A minibinder for an IrrE N-terminal-like domain protein

The surface covered by this binder centred on the β-strands of an IrrE N-terminal-like domain-containing protein from Bifidobacterium. The strands and adjoining loops presented a patch of aliphatic and aromatic side chains, bordered by several arginines and extending onto nearby helices.

Target sequence: MTPTRAHDLPVLRGLSYGAMRHVVDNLDIEVRSAILPHGYYGLYDDVRKLILIHRNMTYTMKRCTLAHELIHWVYGDNTCRGTMGARMEHRTRRETATLLLDPVEYASAENIYEGDAALIALELDVTEQVVKDYQALVLDRRQYV

The 67-residue starting binder: SEYLKALEGLSPENQELVLTIAKRIWRDSKDKDQFKSYEEFLESMVPFFKTIAELDAGDDGDDDDDQ

The predicted pose of the binder on its target:
């Protein structure tokens, strides 16, 4: 009944993939499972407000992929070429890592595992890529060139 | 060809969807040298086209569940 702003995401951190799907069902975005082309874990179509998640992935992969595609939805991303496309993916990777990782929990895991991205990822139930993106794009704050 | 048969099984809306996605993938692909032509690339997309047909059949796509 009451519309929600399309750019406001609920808290997804700590939710299982199934729980994320139930929360997303209340948003103006459609999520479907499909067999995606080789090399694609997820796809976002802005014209139809549709997210496709590849069917044969671990739940950890599905969680991270869904978060990534939701960021594209929040920003209304169209497919872009060249430099604009790279900036969109850089932002999306940073925002995905920020969405999925709590700074306090991350700092604790980083201290325990001495910065090992694979072990941190296992502890925090995210992909190693999400951890690497957090380290490089959130913590490092190095200029993107 | 199998990709033409798969496309004929889709609604016009889903035909447009999958062809738009295929163009995006081809444009951005580093894998163009694996294919002799765009048509050969479209044949590799047949499994994707078939799963999209499930959307037309009313499949809610909610069969992925965890506990």
């Amino acid at each position: 009944m009451t519309p929600t702003r399309a750019h406001d995401l609920p808290v997804l951190r700590g939710l299982s993939y199934g729980a994320m799907r139930h929360v997303v069902d209340n948003l103006d975005i459609e999520v479907r499972s499909a067999i995606l082309p080789h090399g694609y874990y997820g796809l976002y179509d802005d014209v139809r407000k549709l997210i496709l998640i590849h069917r044969n992935m671990t739940y950890t992969m599905k969680r991270c992929t869904l978060a990534h595609e939701l960021i594209h939805w929040v920003y209304g991303d169209n497919t872009c070429r060249g430099t604009m496309g790279a900036r969109m993916e850089h932002r999306t990777r940073r925002e995905t890592a920020t969405l999925l990782l709590d700074p306090v929990e991350y700092a604790s895991a980083e201290n325990i595992y001495e910065g090992d991205a694979a072990l941190i990822a296992l502890e925090l139930d995210v992909t190693e890529q999400v951890v690497k993106d957090y380290q490089a794009l959130v913590l490092d704050r190095r200029q993107y060139v | 060809s199998e990709y033409l048969k798969a496309l004929e099984g889709l609604s016009p809306e889903n035909q447009e969807l999958v062809l738009t996605i295929a163009k995006r993938i081809w444009r951005d692909s580093k894998d163009k040298d694996q294919f002799k032509s765009y048509e050969e690339f479209l044949e590799s997309m047949v499994p994707f086209f078939k799963t999209i047909a499930e959307l037309d059949a009313g499949d809610d796509g909610d069969d992925d569940d965890d506990q």

The binder laid its second and third helices against this surface and reached the target's helices with an acidic tail. All structures and changes in binding described here were computed, with none measured by experiment. Each round applied one or more substitutions to the incumbent, the best design up to that point.

Round 1. E16K, F48R and D63E were made together. Binder Glu16 had formed a salt bridge with target Arg48, Phe48 had rested on the target's Ile35, Leu36, Pro37 and Leu52, and Asp63 had grazed its Ser33. The variant ranked far worse and was discarded. It could not be placed reliably on the target, so its contacts were unknown. Putting a charge on a hydrophobic patch was probably costly, as was facing an arginine with a lysine, but the effects could not be separated.

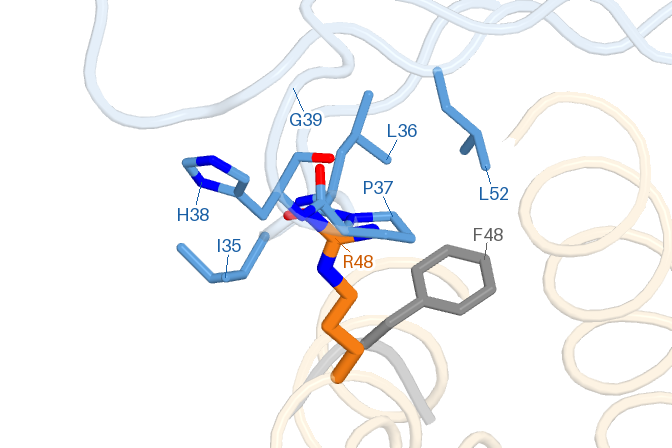
F48R, overlaid on the earlier pose, with the old side chain gray, the new one orange and target residues including Ile35, Leu36, Pro37 and Leu52 blue. These views use one predicted model apiece and draw its polar contacts as dashes; only those that persist from model to model count as bonds in the text.

Round 2. A57Q lengthened a residue of the binder's third helix that had no persistent contact with the target. The ranking was essentially unchanged, and the starting design remained the incumbent. Gln57 found no steady partner either. A salt bridge appeared between binder Asp60 and target Arg32, without evident benefit.

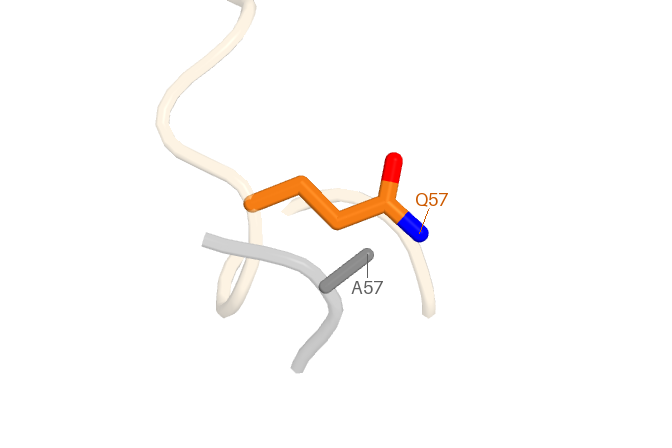
A57Q, with the old binder overlaid on the new pose and no target residue near enough to draw.

Round 3. L55W replaced a leucine in the binder's third helix that had leaned on target Arg32. The modelled interface improved, and the variant became the incumbent. Trp55 kept that contact and also reached target Leu52. The broad indole ring probably suited the site because it could lie along an arginine side chain while covering hydrophobic strand surface beyond the reach of leucine.

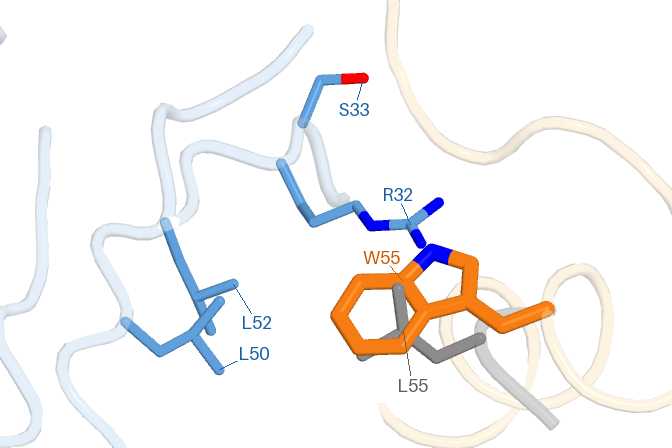
L55W beside target Arg32, Ser33, Leu50 and Leu52.

Round 4. L17W, W55K and D66T were combined. Binder Leu17 had lain against the target's Arg48 and Leu50, Trp55 against its Arg32 and Leu52, and Asp66 had hydrogen-bonded to the backbone of its Gly18. The result was expected to be a weaker binder and was not kept. Trp17 added contacts with target Asp45 and Val47, hydrogen-bonding to the former, but Lys55 held no steady contact and Thr66 only brushed target Tyr59. The binder also shifted, gaining some contacts while its Phe48 left target Leu36 and its Thr51 lost a hydrogen bond to target Ile35. Either the lost ring at position 55 or the added bulk at 17 could have been responsible.

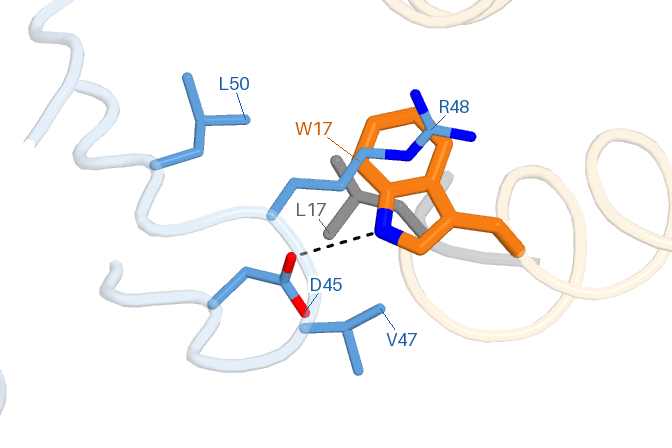
L17W beside target Asp45, Val47, Arg48 and Leu50, with the old binder overlaid on the new pose.

Round 5. T51S removed a methyl group from binder Thr51, which had sat against target Ala34 and Ile35 and hydrogen-bonded to the Ile35 backbone. This substitution was predicted to improve binding and was carried forward. Ser51 preserved the same interactions, and binder Trp55 gained a hydrogen bond to the backbone of target Ser33. The smaller side chain may have let the helix settle more favorably against the strand, with the benefit appearing one turn away.

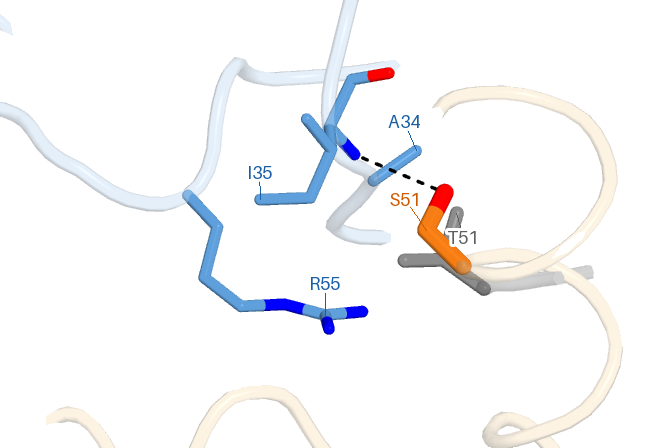
T51S beside target Ala34, Ile35 and Arg55.

Round 6. D64A took a carboxylate from the binder's tail, where Asp64 had rested on target Tyr17 and Tyr59. The variant ranked about level with the incumbent, which stayed. Ala64 made no lasting contact, and binder Arg27 replaced Arg24 against target Thr79. The aspartate's packing on the tyrosines apparently contributed little.

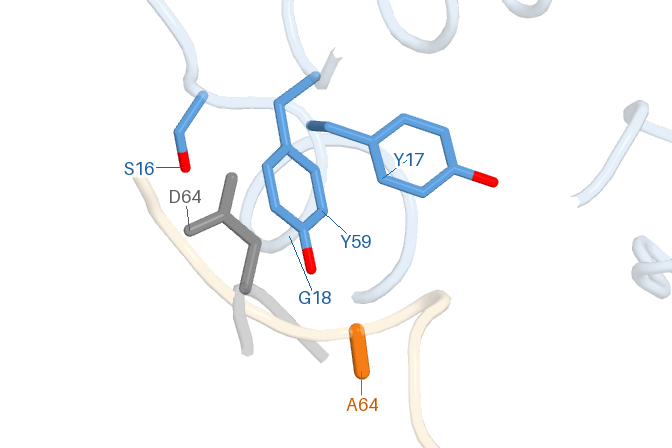
D64A near target Ser16, Tyr17, Gly18 and Tyr59.

Round 7. D66N exchanged an acid for an amide at binder Asp66, which had no steady partner in the incumbent's model. Predicted binding hardly moved, and the substitution was set aside. Asn66 merely skimmed target Tyr59. The aspartate's own contacts had varied between models, suggesting a mobile tail end whose charge mattered little.

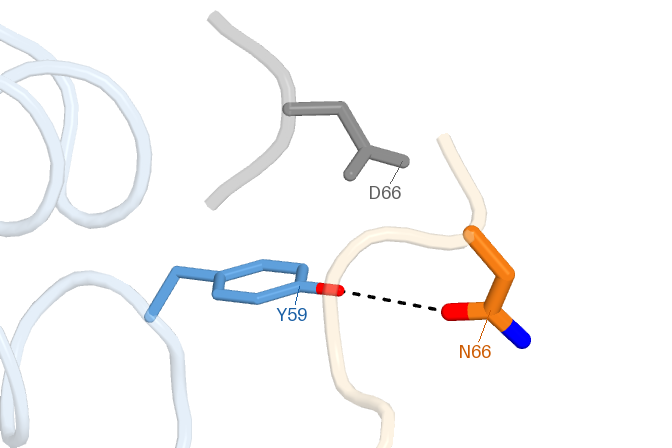
D66N near target Tyr59, with the old binder overlaid on the new pose.

Round 8. D62H replaced binder Asp62, then in a salt bridge with target Lys62. The design ranked neither appreciably higher nor lower, leaving the incumbent in place. His62 lacked the bridge and made only glancing contact with target Ser33. An exposed ion pair on a flexible segment often yields little net energy, because water solvates the separated charges well, and that may have applied here.

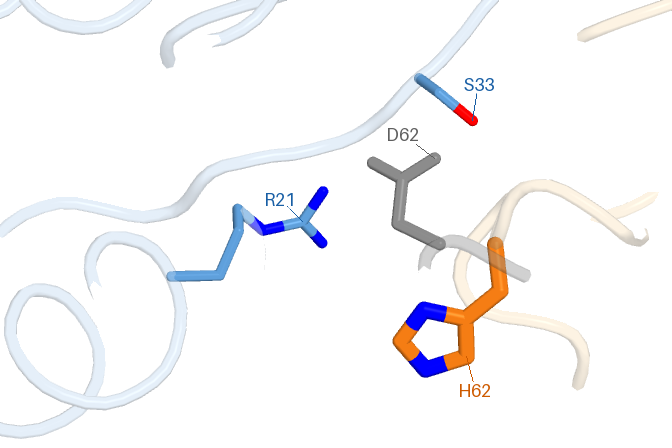
D62H near target Arg21 and Ser33, with the old binder overlaid on the new pose.

Round 9. E16D, T20S and D28I all fell in the binder's second helix. Glu16 and Thr20 had been in marginal contact with target Arg48, and Asp28 with target Thr79 and Arg81. The combination ranked better, and all three substitutions passed into the new incumbent. Asp16 and Ser20 still only grazed target Arg48, while Ile28 lightly touched target Tyr40 and Arg81. These contacts did not explain the gain. Isoleucine might have suited the edge of a tyrosine ring better than aspartate, but no substitution was tested alone.

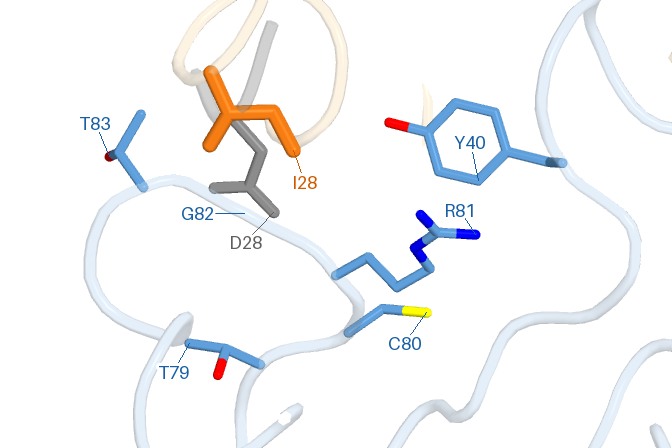
D28I near target Tyr40 and the segment from Thr79 to Thr83.

Round 10. K30Q neutralized a lysine in a binder loop that had not steadily engaged the target. The modelled interface was about as good as before, and the incumbent was retained. Gln30 was equally unengaged, so the target was probably indifferent to this charge.

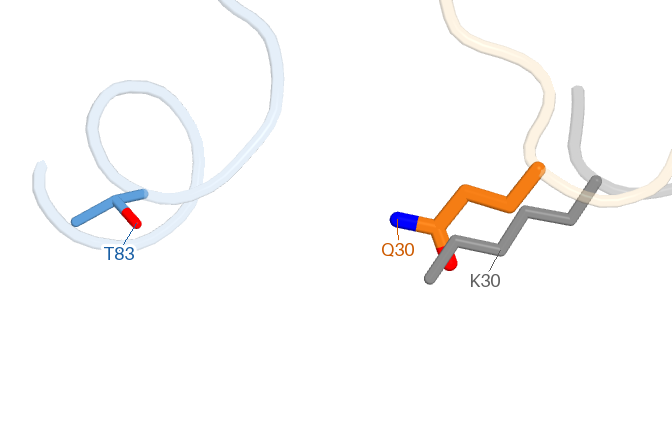
K30Q near target Thr83.

Round 11. K36S was joined with D64A and D66N. Binder Lys36 had no regular contact, Asp64 had hydrogen-bonded through its backbone to target Tyr59, and Asp66 had brushed target Ser16, Tyr17 and Gly18. No clear change in binding was predicted, and none of the three was kept. Ala64 now lay against target Tyr17 and Arg21 and made a backbone-to-backbone hydrogen bond with Gly18. Binder Asn66 skimmed target Tyr59, while binder Gln67 settled on that tyrosine and target Ser16. The tail seemed to have traded one arrangement for another of similar worth.

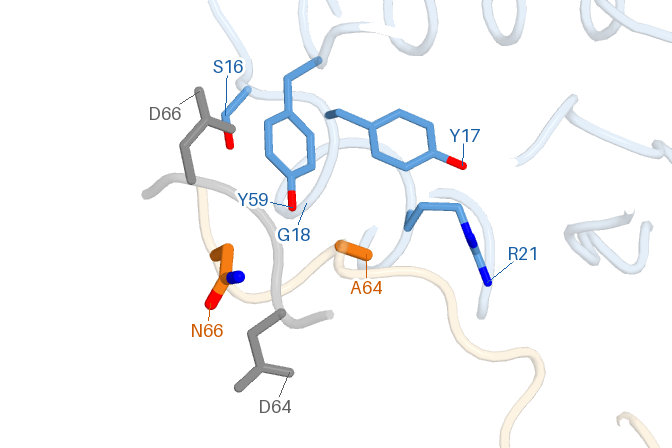
D64A and D66N near target Ser16, Tyr17, Gly18, Arg21 and Tyr59.

Round 12. D66N was made alone on the current incumbent, whose Asp66 lay at the fringe of target Ser16, Tyr17 and Gly18. The two designs ranked much alike, so the aspartate stayed. Asn66 had no stable partner, which suggested that those faint contacts were dispensable.

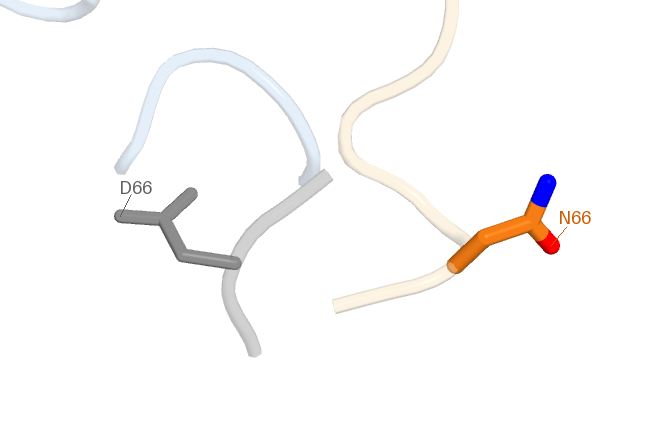
D66N, with the old binder overlaid on the new pose and no target residue within drawing range.

Round 13. R27E and D33G accompanied D66N. Neither Arg27 nor Asp33 of the binder had a steady contact, and Asp66 had only brushed the target from Ser16 to Gly18. The variant was expected to bind about as well as the incumbent and did not replace it. Glu27 hydrogen-bonded through its backbone to target Arg81, Gly33 and Asn66 were unengaged, and binder Asp62 lost its salt bridge to target Lys62. The charge reversal thus produced no new ion pair, and the small gains and losses may have been negligible or offsetting.

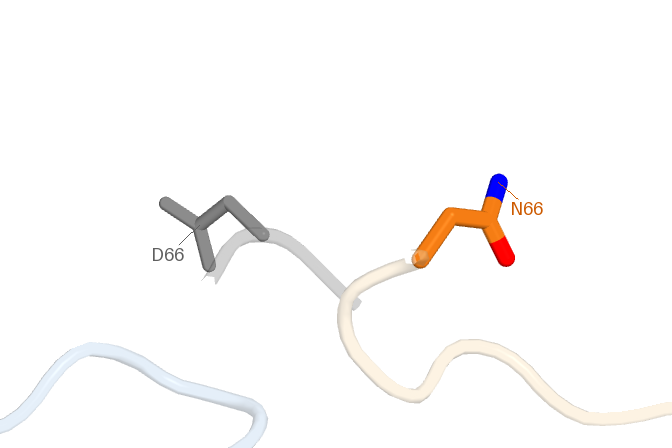
D66N, shown with the old binder superposed on the new pose and no target residue close enough to include.

Round 14. D64A was made by itself, at a point when the backbone of binder Asp64 was hydrogen-bonded to target Tyr59. The ranking held roughly steady and the incumbent stood. Ala64 scarcely reached target Gly18, while binder Asp66 moved against target Tyr59. One tail residue could apparently stand in for another.

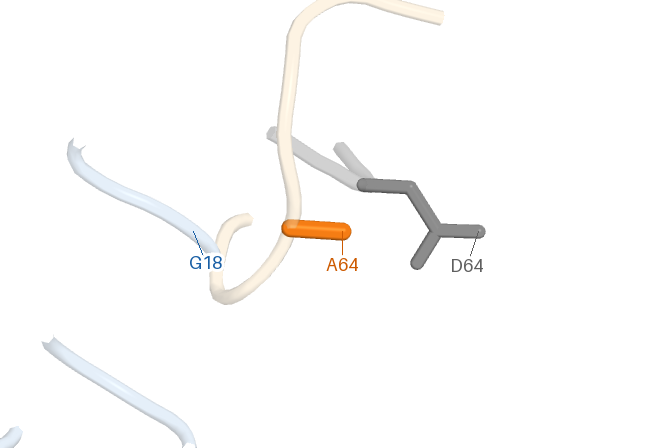
D64A near target Gly18.

Round 15. I21M, R24I and E54Y altered both of the binder's contacting helices. Ile21 had lightly touched target Leu43 and Leu52, Arg24 had hydrogen-bonded to the backbone of target Tyr44, and Glu54 had formed a salt bridge with target Arg55. The modelled interface deteriorated sharply, and the variant was rejected. Met21 packed against target Leu43, Asp45 and Leu52, and Ile24 against that same aspartate, while Tyr54 hardly met target Arg55. Other contacts formed nearby, but binder Phe48 left target Pro37. The added packing probably could not repay the lost hydrogen bond and salt bridge, particularly with an isoleucine set against a carboxylate, although the share of each substitution was unknown.

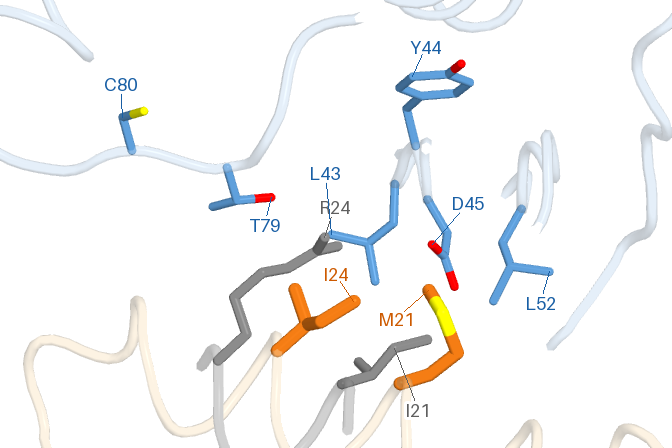
R24I and I21M among target Leu43, Tyr44, Asp45, Leu52, Thr79 and Cys80.

Round 16. I28E, D63A and D66N changed binder residues with only faint contacts: Ile28 with target Tyr40 and Arg81, Asp63 with target Tyr59, and Asp66 with target Ser16 to Gly18. Predicted binding was about the same, and the incumbent was kept. Glu28 rested on target Thr79, while Ala63 and Asn66 had no steady partners. Binder Phe48 lost contact with target Pro37, and binder Asp60 lost a backbone hydrogen bond to target Arg55. The tolerance of an acid at position 28 cautioned against attributing the gain in round 9 to hydrophobicity there.

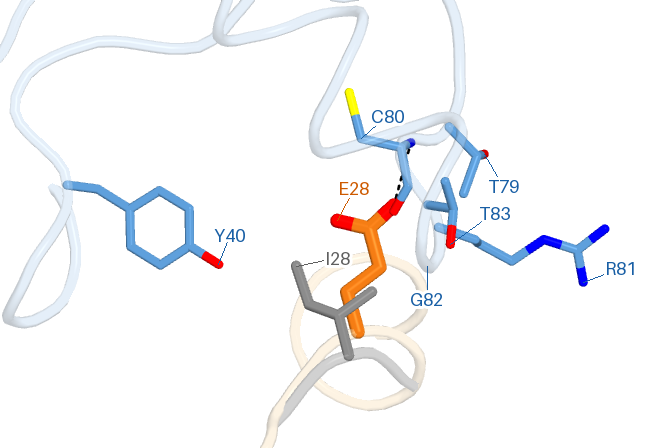
I28E near target Tyr40 and the segment from Thr79 to Thr83.

The best design overall was the incumbent from round 9, carrying E16D, T20S, D28I, T51S and L55W. It ranked far better than the starting design, and its interface was predicted with confidence.

Final sequence: SEYLKALEGLSPENQDLVLSIAKRIWRISKDKDQFKSYEEFLESMVPFFKSIAEWDAGDDGDDDDDQ

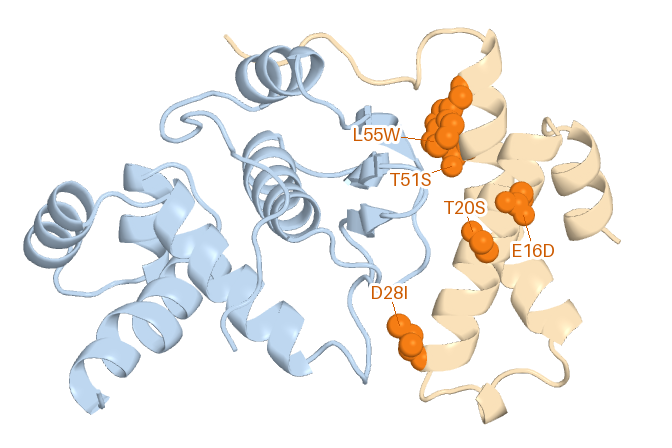
The final complex, with the target pale blue, the binder pale orange and side chains that differ from the start as orange spheres.

The predictions favored a binder whose third helix combined aromatic packing with hydrogen bonds to the target's backbone. Binder Phe48 covered the target's Ala34, Leu36, Pro37 and Leu52. A small hydroxyl side chain at position 51, with serine preferred to threonine, bonded to the backbone of target Ile35. Tryptophan at 55, preferred to leucine, spanned target Arg32, Leu50 and Leu52 and bonded to the backbone of target Ser33. Only the preferences at 51 and 55 were isolated by single substitutions.

Around this core, the favored design kept hydrophobic side chains at binder positions 17, 25 and 45, an arginine at 24 for the backbone of target Tyr44, and a glutamate at 54 for target Arg55. Binder Asp16, Ser20 and Ile28 were favored as a set. The acidic tail reached target Arg21, Tyr59 and Lys62, but substitutions confined to it made little predicted difference. The changes to avoid, each inferred from combined substitutions, were a positive charge in place of the ring at 48 or 55, the exchange of the charged residues at 24 and 54 for more hydrophobic ones, and possibly a lysine at 16 or a bulky ring at 17.